# Substitutions in an antibody Fv against a Diversispora protein

The surface this antibody covers is built mainly from the target's last helix and the short tail after it, with an earlier helix and loop alongside. The target is 6705_t:CDS:1 from Diversispora, and the sequence may be just one domain of it.

Target: MNNLITNINRTSIFPPSLSIEEAINLLNSNRSLQNCHGQMLCKILVAKECRRLGENNKMKIASAASYLWKESTSQEKSDYIDLSIRSFYS

Starting Fv: VH: EVQLVQSGGGLVQPGRSLRLSCTASGFTSTLFLISWVRQAPGKGLEWVGFITSKFRGYTTEYAASVKGRFTISRDDSKSIAYLQMNSLKTEDTAVYYCTRNLGRFDYWGQGTLVTVSS VL: DVVMTQSPLSLPVTPGEPASISCRSSQSLENSDGISSLDWYLQKPGQSPQLLIYLTSKRHSGVPDRFSGSGSGTDFTLKISRVEAEDVGVYYCMQGRPFSPHTFGPGTKVDIK

In silico complex, binder last:
């Protein structure tokens, strides 16, 4: 856990480096019509980074994503929330 | 630069129809939503409805005040969105704006006056 | 529907002085992450509305930094640090929650004394 989080390149996660098309594809199916999915986008990007580092354990990936989201600033969260809203309204 | 240019307003009698047009330029993307917002004379702003992009299946949503009477459509080959207004009432008298919707209304057309009067 | 109110409804100003407009919503506009979906628009005389602020505090591209937004939940404020003559018009807040009917406040008319 700590080794995984320490190895994640934080600048790959905050801010999100996604086009609107990429975000739509990542959020496809099961999107809430009434809610922002900023955390879900973050989780997906953390999972991608974890797989790049060779980690495939779902529970470890989920824990890392939750930790990074919890520790992120309001500005960092708002970047994901804005992207998810723009992706929804695309 | 992004521009939304509107046409098609005018004076009509109650019960009649009008179609408004909104032509987009400054980008070629079919990925944007178009929303319609209206403003009755001397009043505030009221959201009317939207149409989604091709990616979202061109679905539409409407305010309760116009649902069943108004239809929003688009022709992406011409970069035009339309507001078809049927069974018009005097209460529909307003300036109608089209706007690009990305969860916020970031670009607005110039507005088109529709007057519904006997 | 979410009811939006604004205070004051009329705001005479002197150029160079600060101005502040309050907006309240009948329901919280916070999403699950604590970010409120509240926009501010300006309609200058004879013009279409224009976006100033979105997500409570984010300035739209090209908006001067003398405009700032703050607040959370149900209480929001737009501030202009130094009013200029070009800032006259009607300021609207709007709740921009996804899939809710968007509702605008009644507007605050800002005018030169």
């Amino acid at each position: 856990m700590n080794n995984l989080i320490t190895n994640i390149n934080r600048t790959s996660i905050f801010p999100p480096s996604l086009s609107i098309e990429e975000a739509i594809n990542l959020l496809n199916s099961n999107r809430s019509l009434q809610n922002c999915h900023g955390q879900m986008l973050c989780k997906i990007l953390v999972a991608k980074e974890c797989r790049r580092l060779g980690e495939n354990n779902k529970m470890k990936i989920a824990s890392a994503a939750s930790y990074l989201w919890k520790e992120s600033t309001s500005q960092e969260k708002s970047d994901y929330i804005d992207l998810s809203i723009r992706s929804f309204y695309s | 630069e992004v521009q939304l240019v509107q046409s098609g307003g005018g004076l009509v009698q109650p019960g009649r129809s009008l179609r408004l047009s909104c032509t987009a330029s400054g980008f070629t993307s079919t990925l944007f939503l178009i929303s319609w917002v209206r403003q009755a004379p001397g009043k505030g702003l009221e959201w009317v409805g939207f149409i989604t992009s091709k990616f979202r299946g061109y679905t539409t949503e409407y305010a309760a005040s116009v649902k069943g009477r108004f239809t929003i459509s688009r022709d992406d080959s011409k970069s035009i969105a339309y507001l078809q207004m049927n069974s018009l009432k005097t209460e529909d008298t307003a300036v109608y704006y089209c706007t690009r919707n990305l969860g916020r209304f970031d670009y607005w057309g110039q507005g088109t006056l529709v007057t519904v009067s006997s | 529907d979410v009811v939006m109110t604004q205070s004051p409804l009329s705001l005479p100003v002197t150029p160079g002085e600060p101005a502040s407009i309050s907006c309240r919503s009948s329901q919280s506009l916070e999403n699950s992450d604590g970010i409120s979906s509240l926009d501010w628009y300006l309609q200058k005389p004879g013009q279409s509305p224009q976006l100033l602020i979105y997500l409570t505090s984010k300035r739209h591209s090209g908006v001067p930094d003398r405009f700032s937004g703050s607040g959370s939940g149900t209480d929001f404020t737009l501030k202009i640090s130094r009013v200029e003559a070009e800032d006259v018009g009607v300021y609207y807040c709007m709740q921009g929650r996804p899939f809710s009917p968007h509702t605008f406040g009644p507007g605050t008319k800002v005018d030169i004394k």

All structures and binding effects here are computed, and only experiments could confirm them. Numbering runs sequentially along each chain. Binder residues are marked VH or VL, and all others are the target's.

At the start, VH Leu33 rests on Tyr89 and Ser90, VH Arg104 forms a salt bridge with Asp82, and VL Ile35 lies against Ile81. Each design is made from, and compared with, the best design so far.

## VH Ser53Ala and VH Phe55Ile

Is this pair positive, negative or null for affinity? Null, the prediction suggests. In CDR-H2, VH Ala53 lacks the hydroxyl that bonded to the Ser90 backbone, while VH Ile55 covers Ile24 as phenylalanine did. Neither the hydroxyl nor the ring seems essential here.

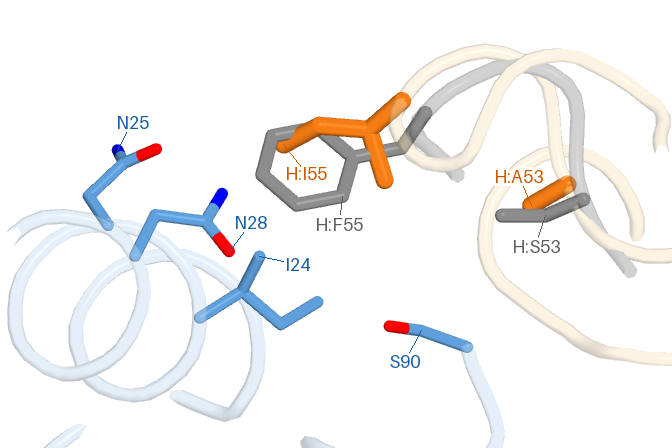
VH Phe55Ile and Ser53Ala near Ile24, Asn28 and Ser90, with old side chains gray, new ones orange and target residues blue. Dashes in these pictures mark polar contacts in a single prediction; the description keeps to bonds found in a majority of the models.

## VH Asn101Thr and VL Lys58Tyr

What is the effect on affinity? None is discernible in the model. VH Thr101 loses the contact with Tyr89. VL position 58 trades its Ser78 contact and Asp79 salt bridge for a hydrogen bond to Asp82 and packing on Ile85. These may offset each other, though the binder also sits differently.

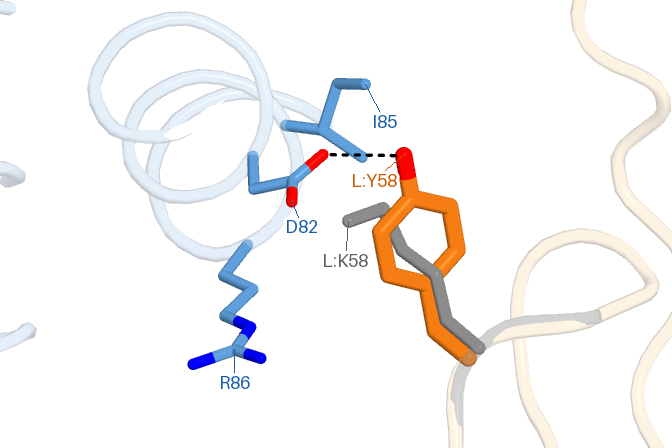
VL Lys58Tyr near Asp82, Ile85 and Arg86, with the old binder overlaid on the new pose.

## VH Ser53Pro, VH Gly103Asp and VL Phe99Leu

How do these look for binding? Poor: predicted binding deteriorates, and the model cannot place the binder reliably. Proline removes the hydroxyl that reached Ser90, aspartate brings charge near Ile85 and Tyr89, and leucine replaces a ring that lay against Leu33, Gln34 and Phe88. Any of them could be responsible.

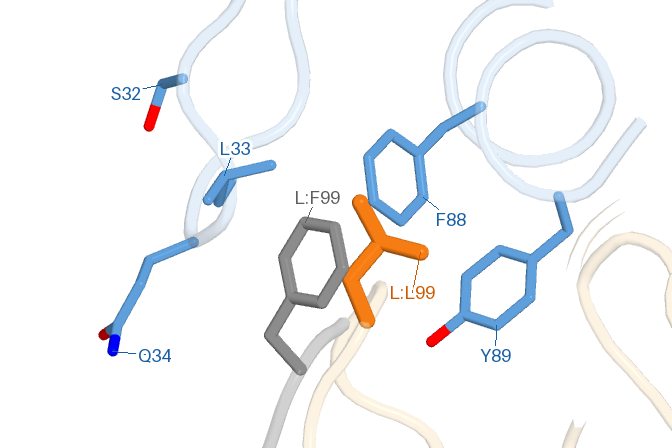
VL Phe99Leu near Leu33, Gln34 and Phe88, overlaid on the earlier pose.

## VH Leu31Asn and VL Leu55Met

Is this variant a gain, a loss or neutral? Neutral, as computed. VH position 31 only grazes the target with either residue. VL Met55 keeps leucine's contact with Asp82 and also reaches Ser78, so a longer nonpolar side chain seems tolerated.

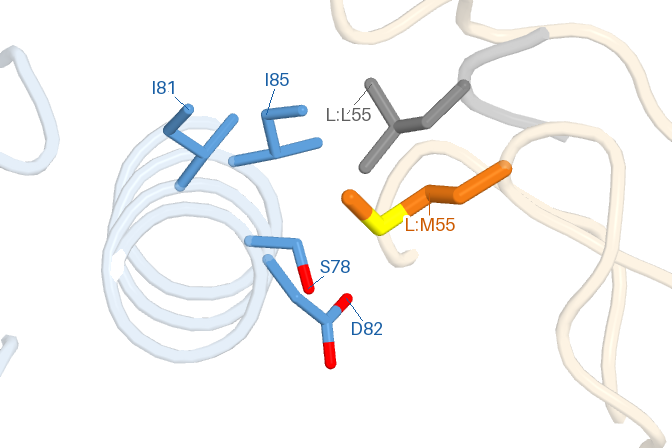
VL Leu55Met near Ser78, Asp82 and Ile85.

## VH Arg56Thr and VH Leu102Gln

Would these make the binder better? Probably not; the prediction is worse, with no dependable pose. VH Arg56 sat near the like-charged Arg31 but hydrogen-bonded to the Ser87 backbone, which threonine may be too short to reach. Glutamine also makes VH position 102 polar where leucine leaned on Arg86.

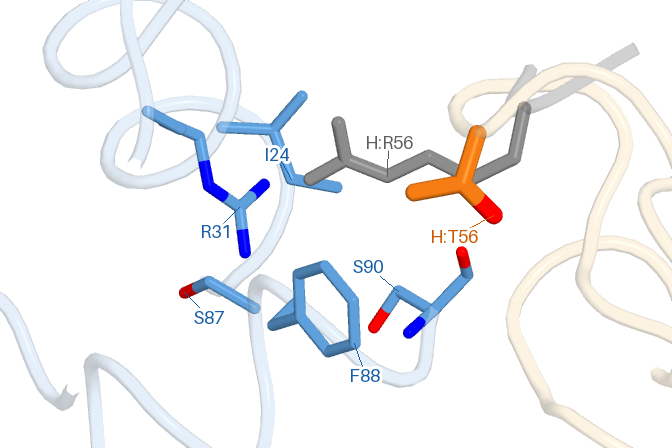
VH Arg56Thr near Arg31, Ser87 and Phe88, overlaid on the earlier pose.

## VH Asn101Trp and VH Gly103Leu

How should this pair be rated for affinity? Negative, most likely, and the modelled placement becomes uncertain. In CDR-H3, VH Asn101 touched Tyr89, and VH Gly103 skimmed Ile85 and Tyr89. Two much larger side chains may crowd that space.

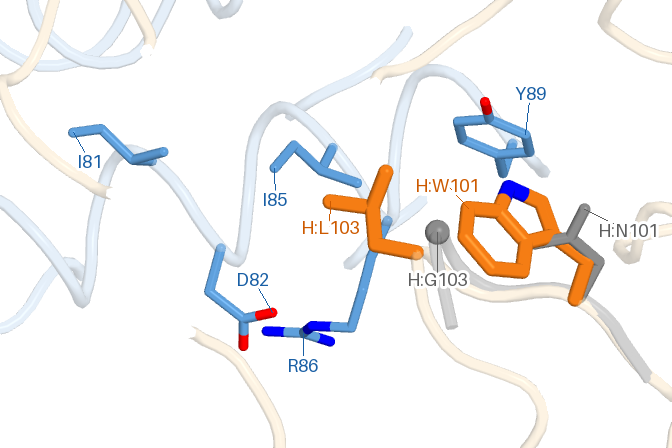
VH Gly103Leu and Asn101Trp near Ile85, Arg86 and Tyr89, overlaid on the earlier pose.

## VH Leu31Ser, VH Arg56Gln and VH Arg104Lys

What do these do to affinity? Predicted affinity decreases, and no clear pose emerges. VH Leu31 made little contact, so suspicion falls on the arginines, which bonded to Ser87 and Asp82. Neither glutamine nor lysine reproduces arginine's broad, hydrogen-bonding guanidinium group.

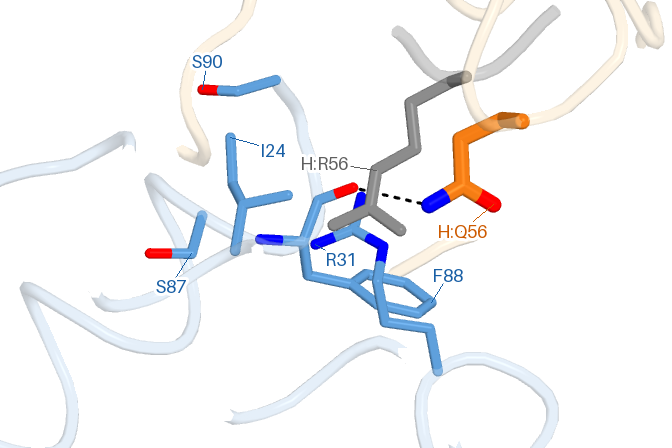
VH Arg56Gln near Arg31, Ser87 and Phe88.

## VH Phe55Leu and VH Gly103Ile

How does binding look with this pair? Poorer in the model, which finds no trustworthy placement. VH position 55, against Ile24, has already accepted isoleucine, making leucine the less likely cause. Every replacement of VH Gly103 has accompanied a loss, perhaps because the loop needs glycine's small size or flexibility.

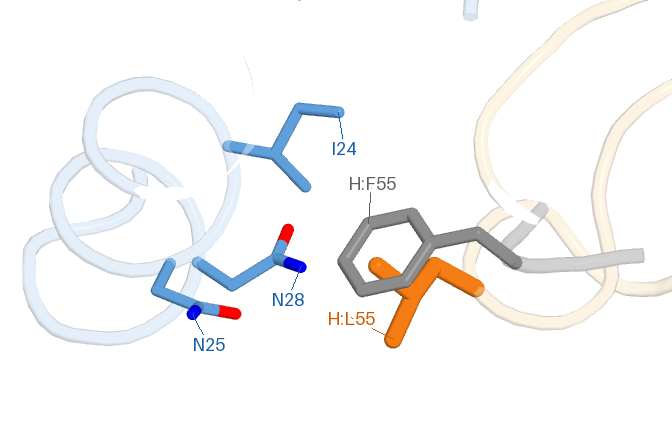
VH Phe55Leu near Ile24, Asn25 and Asn28.

## VH Arg56Ile and VL Asn31Met

Gain, loss or neutral? A predicted loss, with the pose unresolved. VL Asn31 only brushed Cys36 and Ile81, whereas isoleucine at VH position 56 cannot make arginine's side-chain bond to Ser87. Threonine, glutamine and isoleucine there all coincide with losses, though none is tested alone.

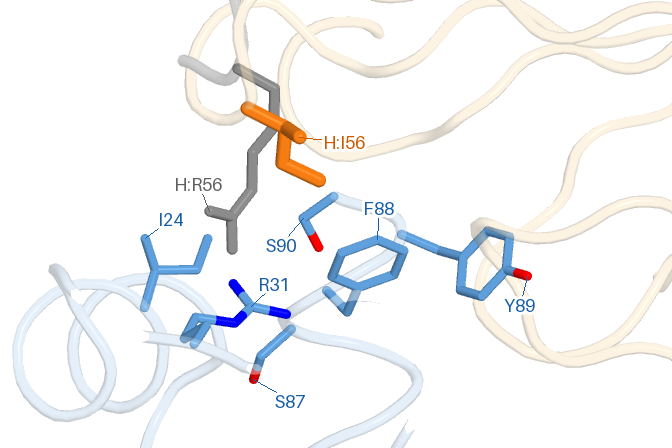
VH Arg56Ile near Arg31, Ser87 and Phe88, overlaid on the earlier pose.

## VL Asp33Gln and VL Ile35Val

Would this pair improve the binder? Probably, yes: predicted binding is stronger, and this becomes the best design so far. In CDR-L1, VL Asp33 lay against Trp69 and Ile81. Glutamine rests on His37 and Ile81 and hydrogen-bonds to Ser84 and the Gly38 backbone, plausibly because it is longer and can donate hydrogen bonds. VL Val35 still touches Ile81.

The pose shifts too: VH Thr28 bonds to Glu21, VH Leu31 replaces VH Phe55 against Ile24, and VH Arg56 moves clear of Arg31. The gain may be spread across the interface.

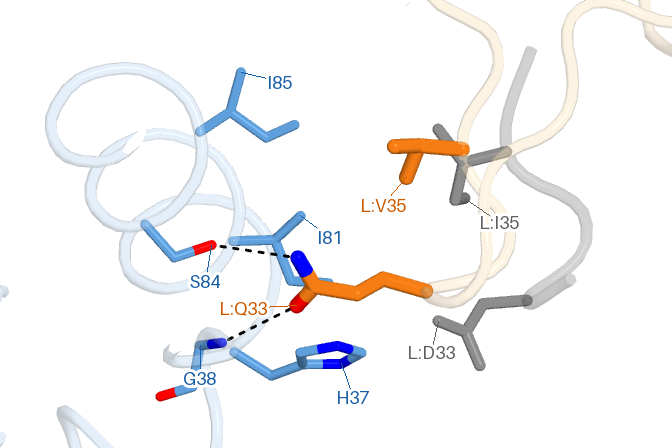
VL Asp33Gln and Ile35Val near His37, Gly38, Ile81 and Ser84, with the old binder overlaid on the new pose.

## VH Leu102Thr and VL Ser37Arg

Are these positive, negative or null for affinity? Positive, by the prediction, and both are carried forward. VH Thr102 keeps leucine's contact with Arg86. VL Ser37 had no lasting contact, but arginine reaches Ile85, where its long hydrocarbon stem can pack. VL Phe99 also settles onto Tyr89 as two other CDR-L3 contacts disappear. Extra reach may explain the gain, but neither substitution is isolated.

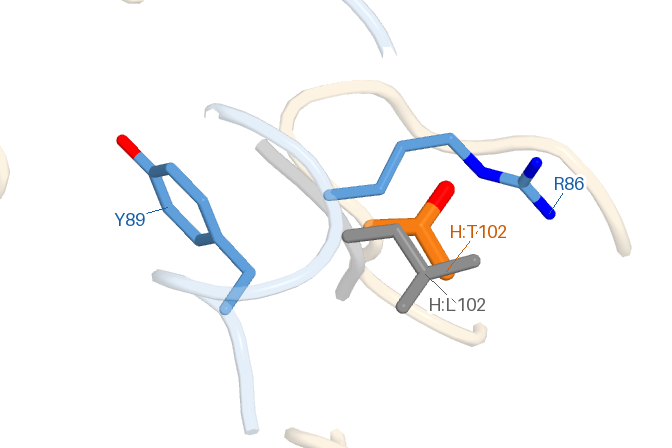
VH Leu102Thr near Arg86 and Tyr89.

## VH Leu31Ile, VL Asn31Gly and VL Gln33Arg

How does affinity respond? It falls sharply in the model, leaving no reliable pose. Arginine may be too large for the spot where VL Gln33 bonded to Gly38 and Ser84. Isoleucine could also disturb VH Leu31's fit against Glu21 and Ile24, and glycine could loosen CDR-L1 near Ile85.

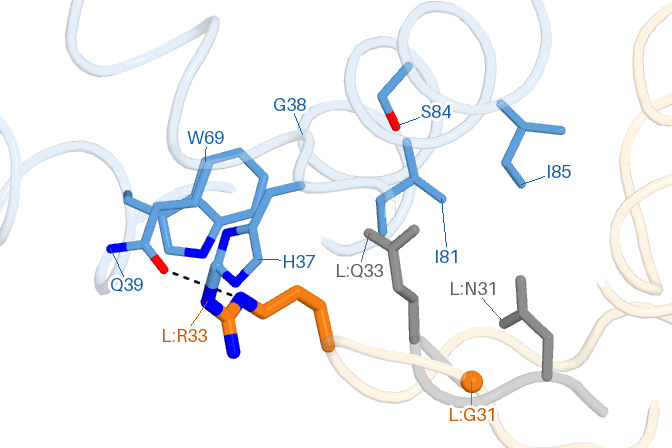
VL Gln33Arg and Asn31Gly near His37, Gly38, Ile81 and Ser84.

## VL Leu55Ser and VL Gly96Pro

How do these two look for binding? Very poor; predicted binding deteriorates greatly. VL Ser55 swaps packing on Asp82 for a hydrogen bond, and VL Pro96 gains a backbone bond to Tyr89. However, VH Arg56 loses a bond to Phe88, VH Thr102 leaves Arg86, and VL Gln33 releases Gly38. The new bonds apparently cannot make up for the disturbed fit.

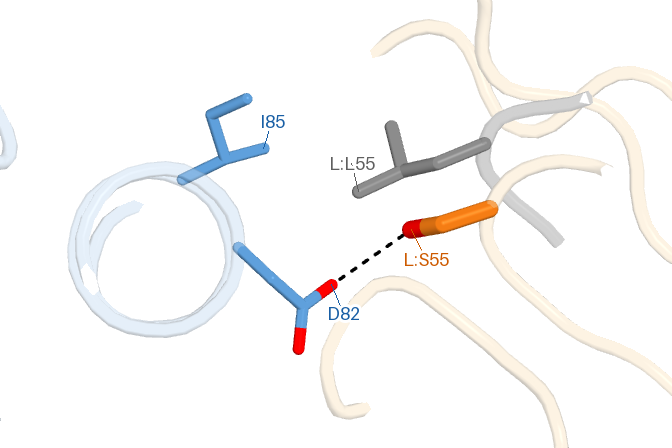
VL Leu55Ser near Asp82 and Ile85.

## VH Tyr58Gly, VH Phe105Pro and VL Lys58Arg

Is this combination a gain, a loss or neutral? A large predicted gain, giving a new best design so far. VL Lys58 bonded to Ser78 and Asp79; arginine keeps both and adds a salt bridge to Asp82, its wider charged group spanning the two acids. VL Tyr54 gains a bond to Asp82, VL Arg37 to Tyr89, and VH Arg56 to Asn28, while VH Arg104 lets go of Asp82 and Arg86.

Neither substituted VH position has steady target contact before or after. They may reshape their loops, so VL Arg58 cannot take sole credit.

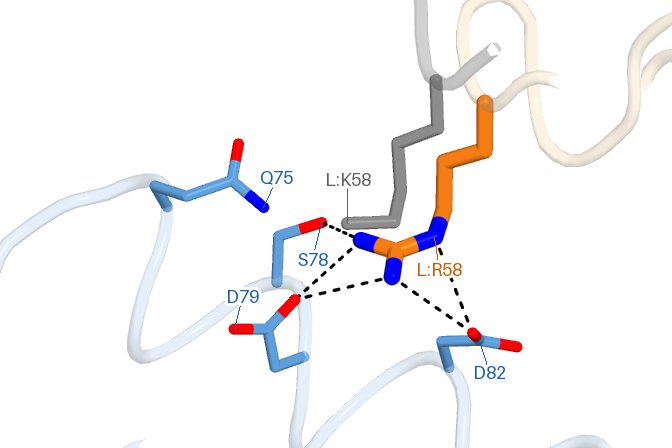
VL Lys58Arg near Ser78, Asp79 and Asp82.

## VL Arg37Leu and VL Arg58Val

Would these give a better binder? Probably not; computed binding is weaker. VL Leu37 loses Tyr89 and only skims Ile85, while VL Val58 gives up the Ser78 bond and both salt bridges. VH Arg104 regains Asp82, but VH Arg56 loses several bonds. These shorter, nonpolar residues seem to lack the necessary reach and polar groups.

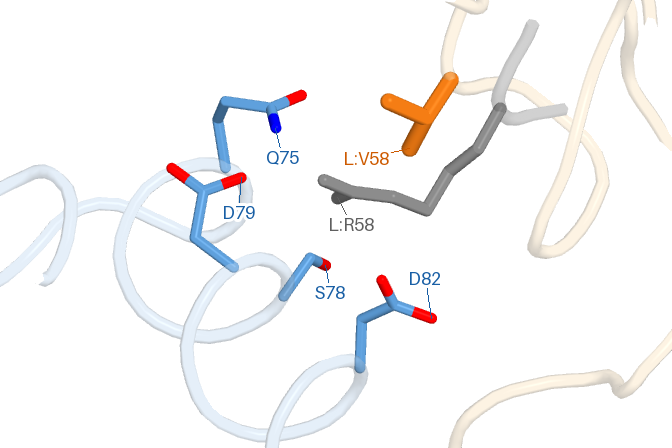
VL Arg58Val near Gln75, Ser78, Asp79 and Asp82.

## VH Phe32Met, VH Thr52Ser and VH Phe55Tyr

How do these rate for affinity? Strongly negative, the model indicates. VH Phe32 covered Ile20, Glu21 and Ile24, VH Thr52 grazed Ser90, and VH Phe55 rested on Asn28. The pose shifts and none of the replacements holds a contact. Losing the flat ring over two isoleucines is one plausible cause.

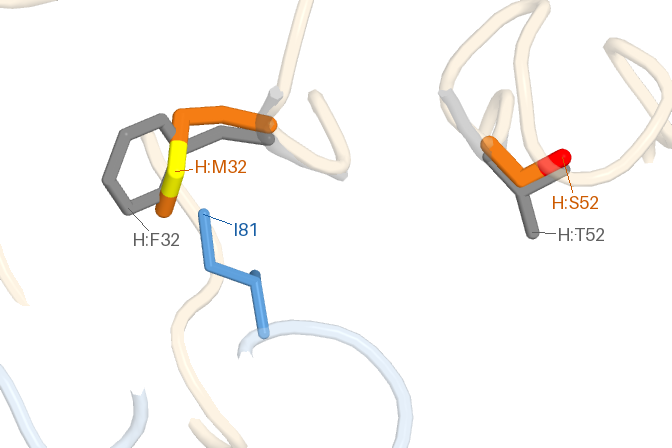
VH Phe32Met and Thr52Ser with target Ile81, the old binder overlaid on the new pose.

## VH Thr28Tyr, VL Ser32Gln and VL Phe99Tyr

What happens to affinity? It is predicted to drop steeply, with no convincing placement. Tyrosine may be too bulky to preserve VH Thr28's bonds to Glu21. The other substitutions enlarge residues beside His37 and Tyr89, so crowding there is also possible.

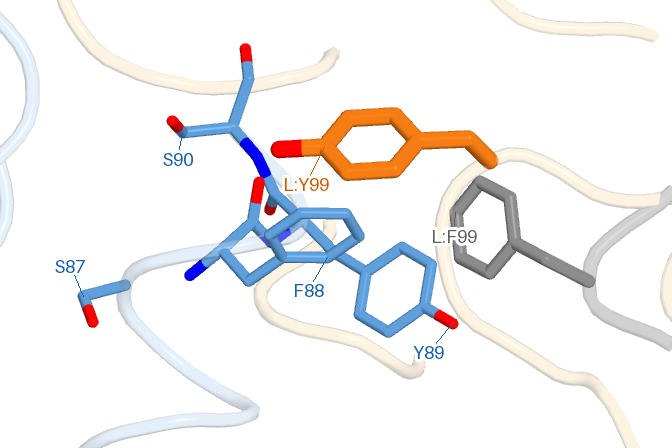
VL Phe99Tyr near Phe88, Tyr89 and Ser90, overlaid on the earlier pose.

## What this target wants from a binder

The best design overall carries VH Tyr58Gly, Leu102Thr and Phe105Pro with VL Asp33Gln, Ile35Val, Ser37Arg and Lys58Arg. It is predicted to bind far better than the start, with a confidently modelled interface.

Its sequence: VH: EVQLVQSGGGLVQPGRSLRLSCTASGFTSTLFLISWVRQAPGKGLEWVGFITSKFRGGTTEYAASVKGRFTISRDDSKSIAYLQMNSLKTEDTAVYYCTRNTGRPDYWGQGTLVTVSS VL: DVVMTQSPLSLPVTPGEPASISCRSSQSLENSQGVSRLDWYLQKPGQSPQLLIYLTSRRHSGVPDRFSGSGSGTDFTLKISRVEAEDVGVYYCMQGRPFSPHTFGPGTKVDIK

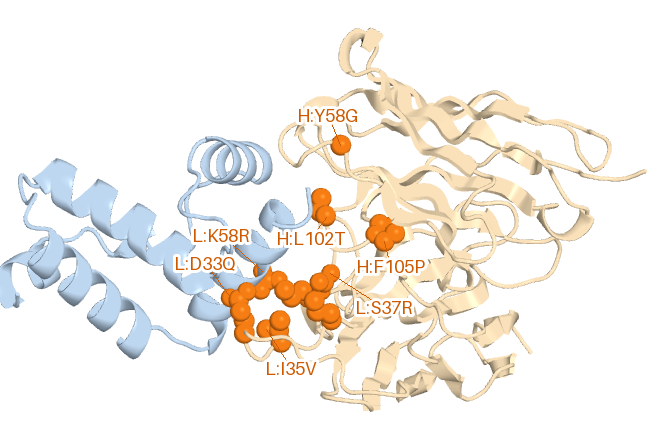
The final complex, with the target pale blue, the binder pale orange and substituted side chains as orange spheres.

Along the last helix and tail, the predictions favor long side chains that both pack and hydrogen-bond: VL Arg58 at Asp79 and Asp82, VL Arg37 at Ile85 and Tyr89, VL Gln33 between Gly38 and Ser84, and VH Arg56 at the backbone of Ser87 and Phe88.

They also favor nonpolar cover from VH Leu31 and Phe32 around Ile24, VH Leu33 and VL Phe99 on Tyr89, and VL Leu55 over Asp82 and Ile85, with a small hydroxyl residue at VH position 28 for Glu21.

The modelled losses argue against replacing VH Gly103 or VH Arg56, putting serine at VL position 55 or arginine at VL position 33, and swapping the two VL arginines for short nonpolar residues. Because substitutions always came in groups, each single-position preference remains an inference.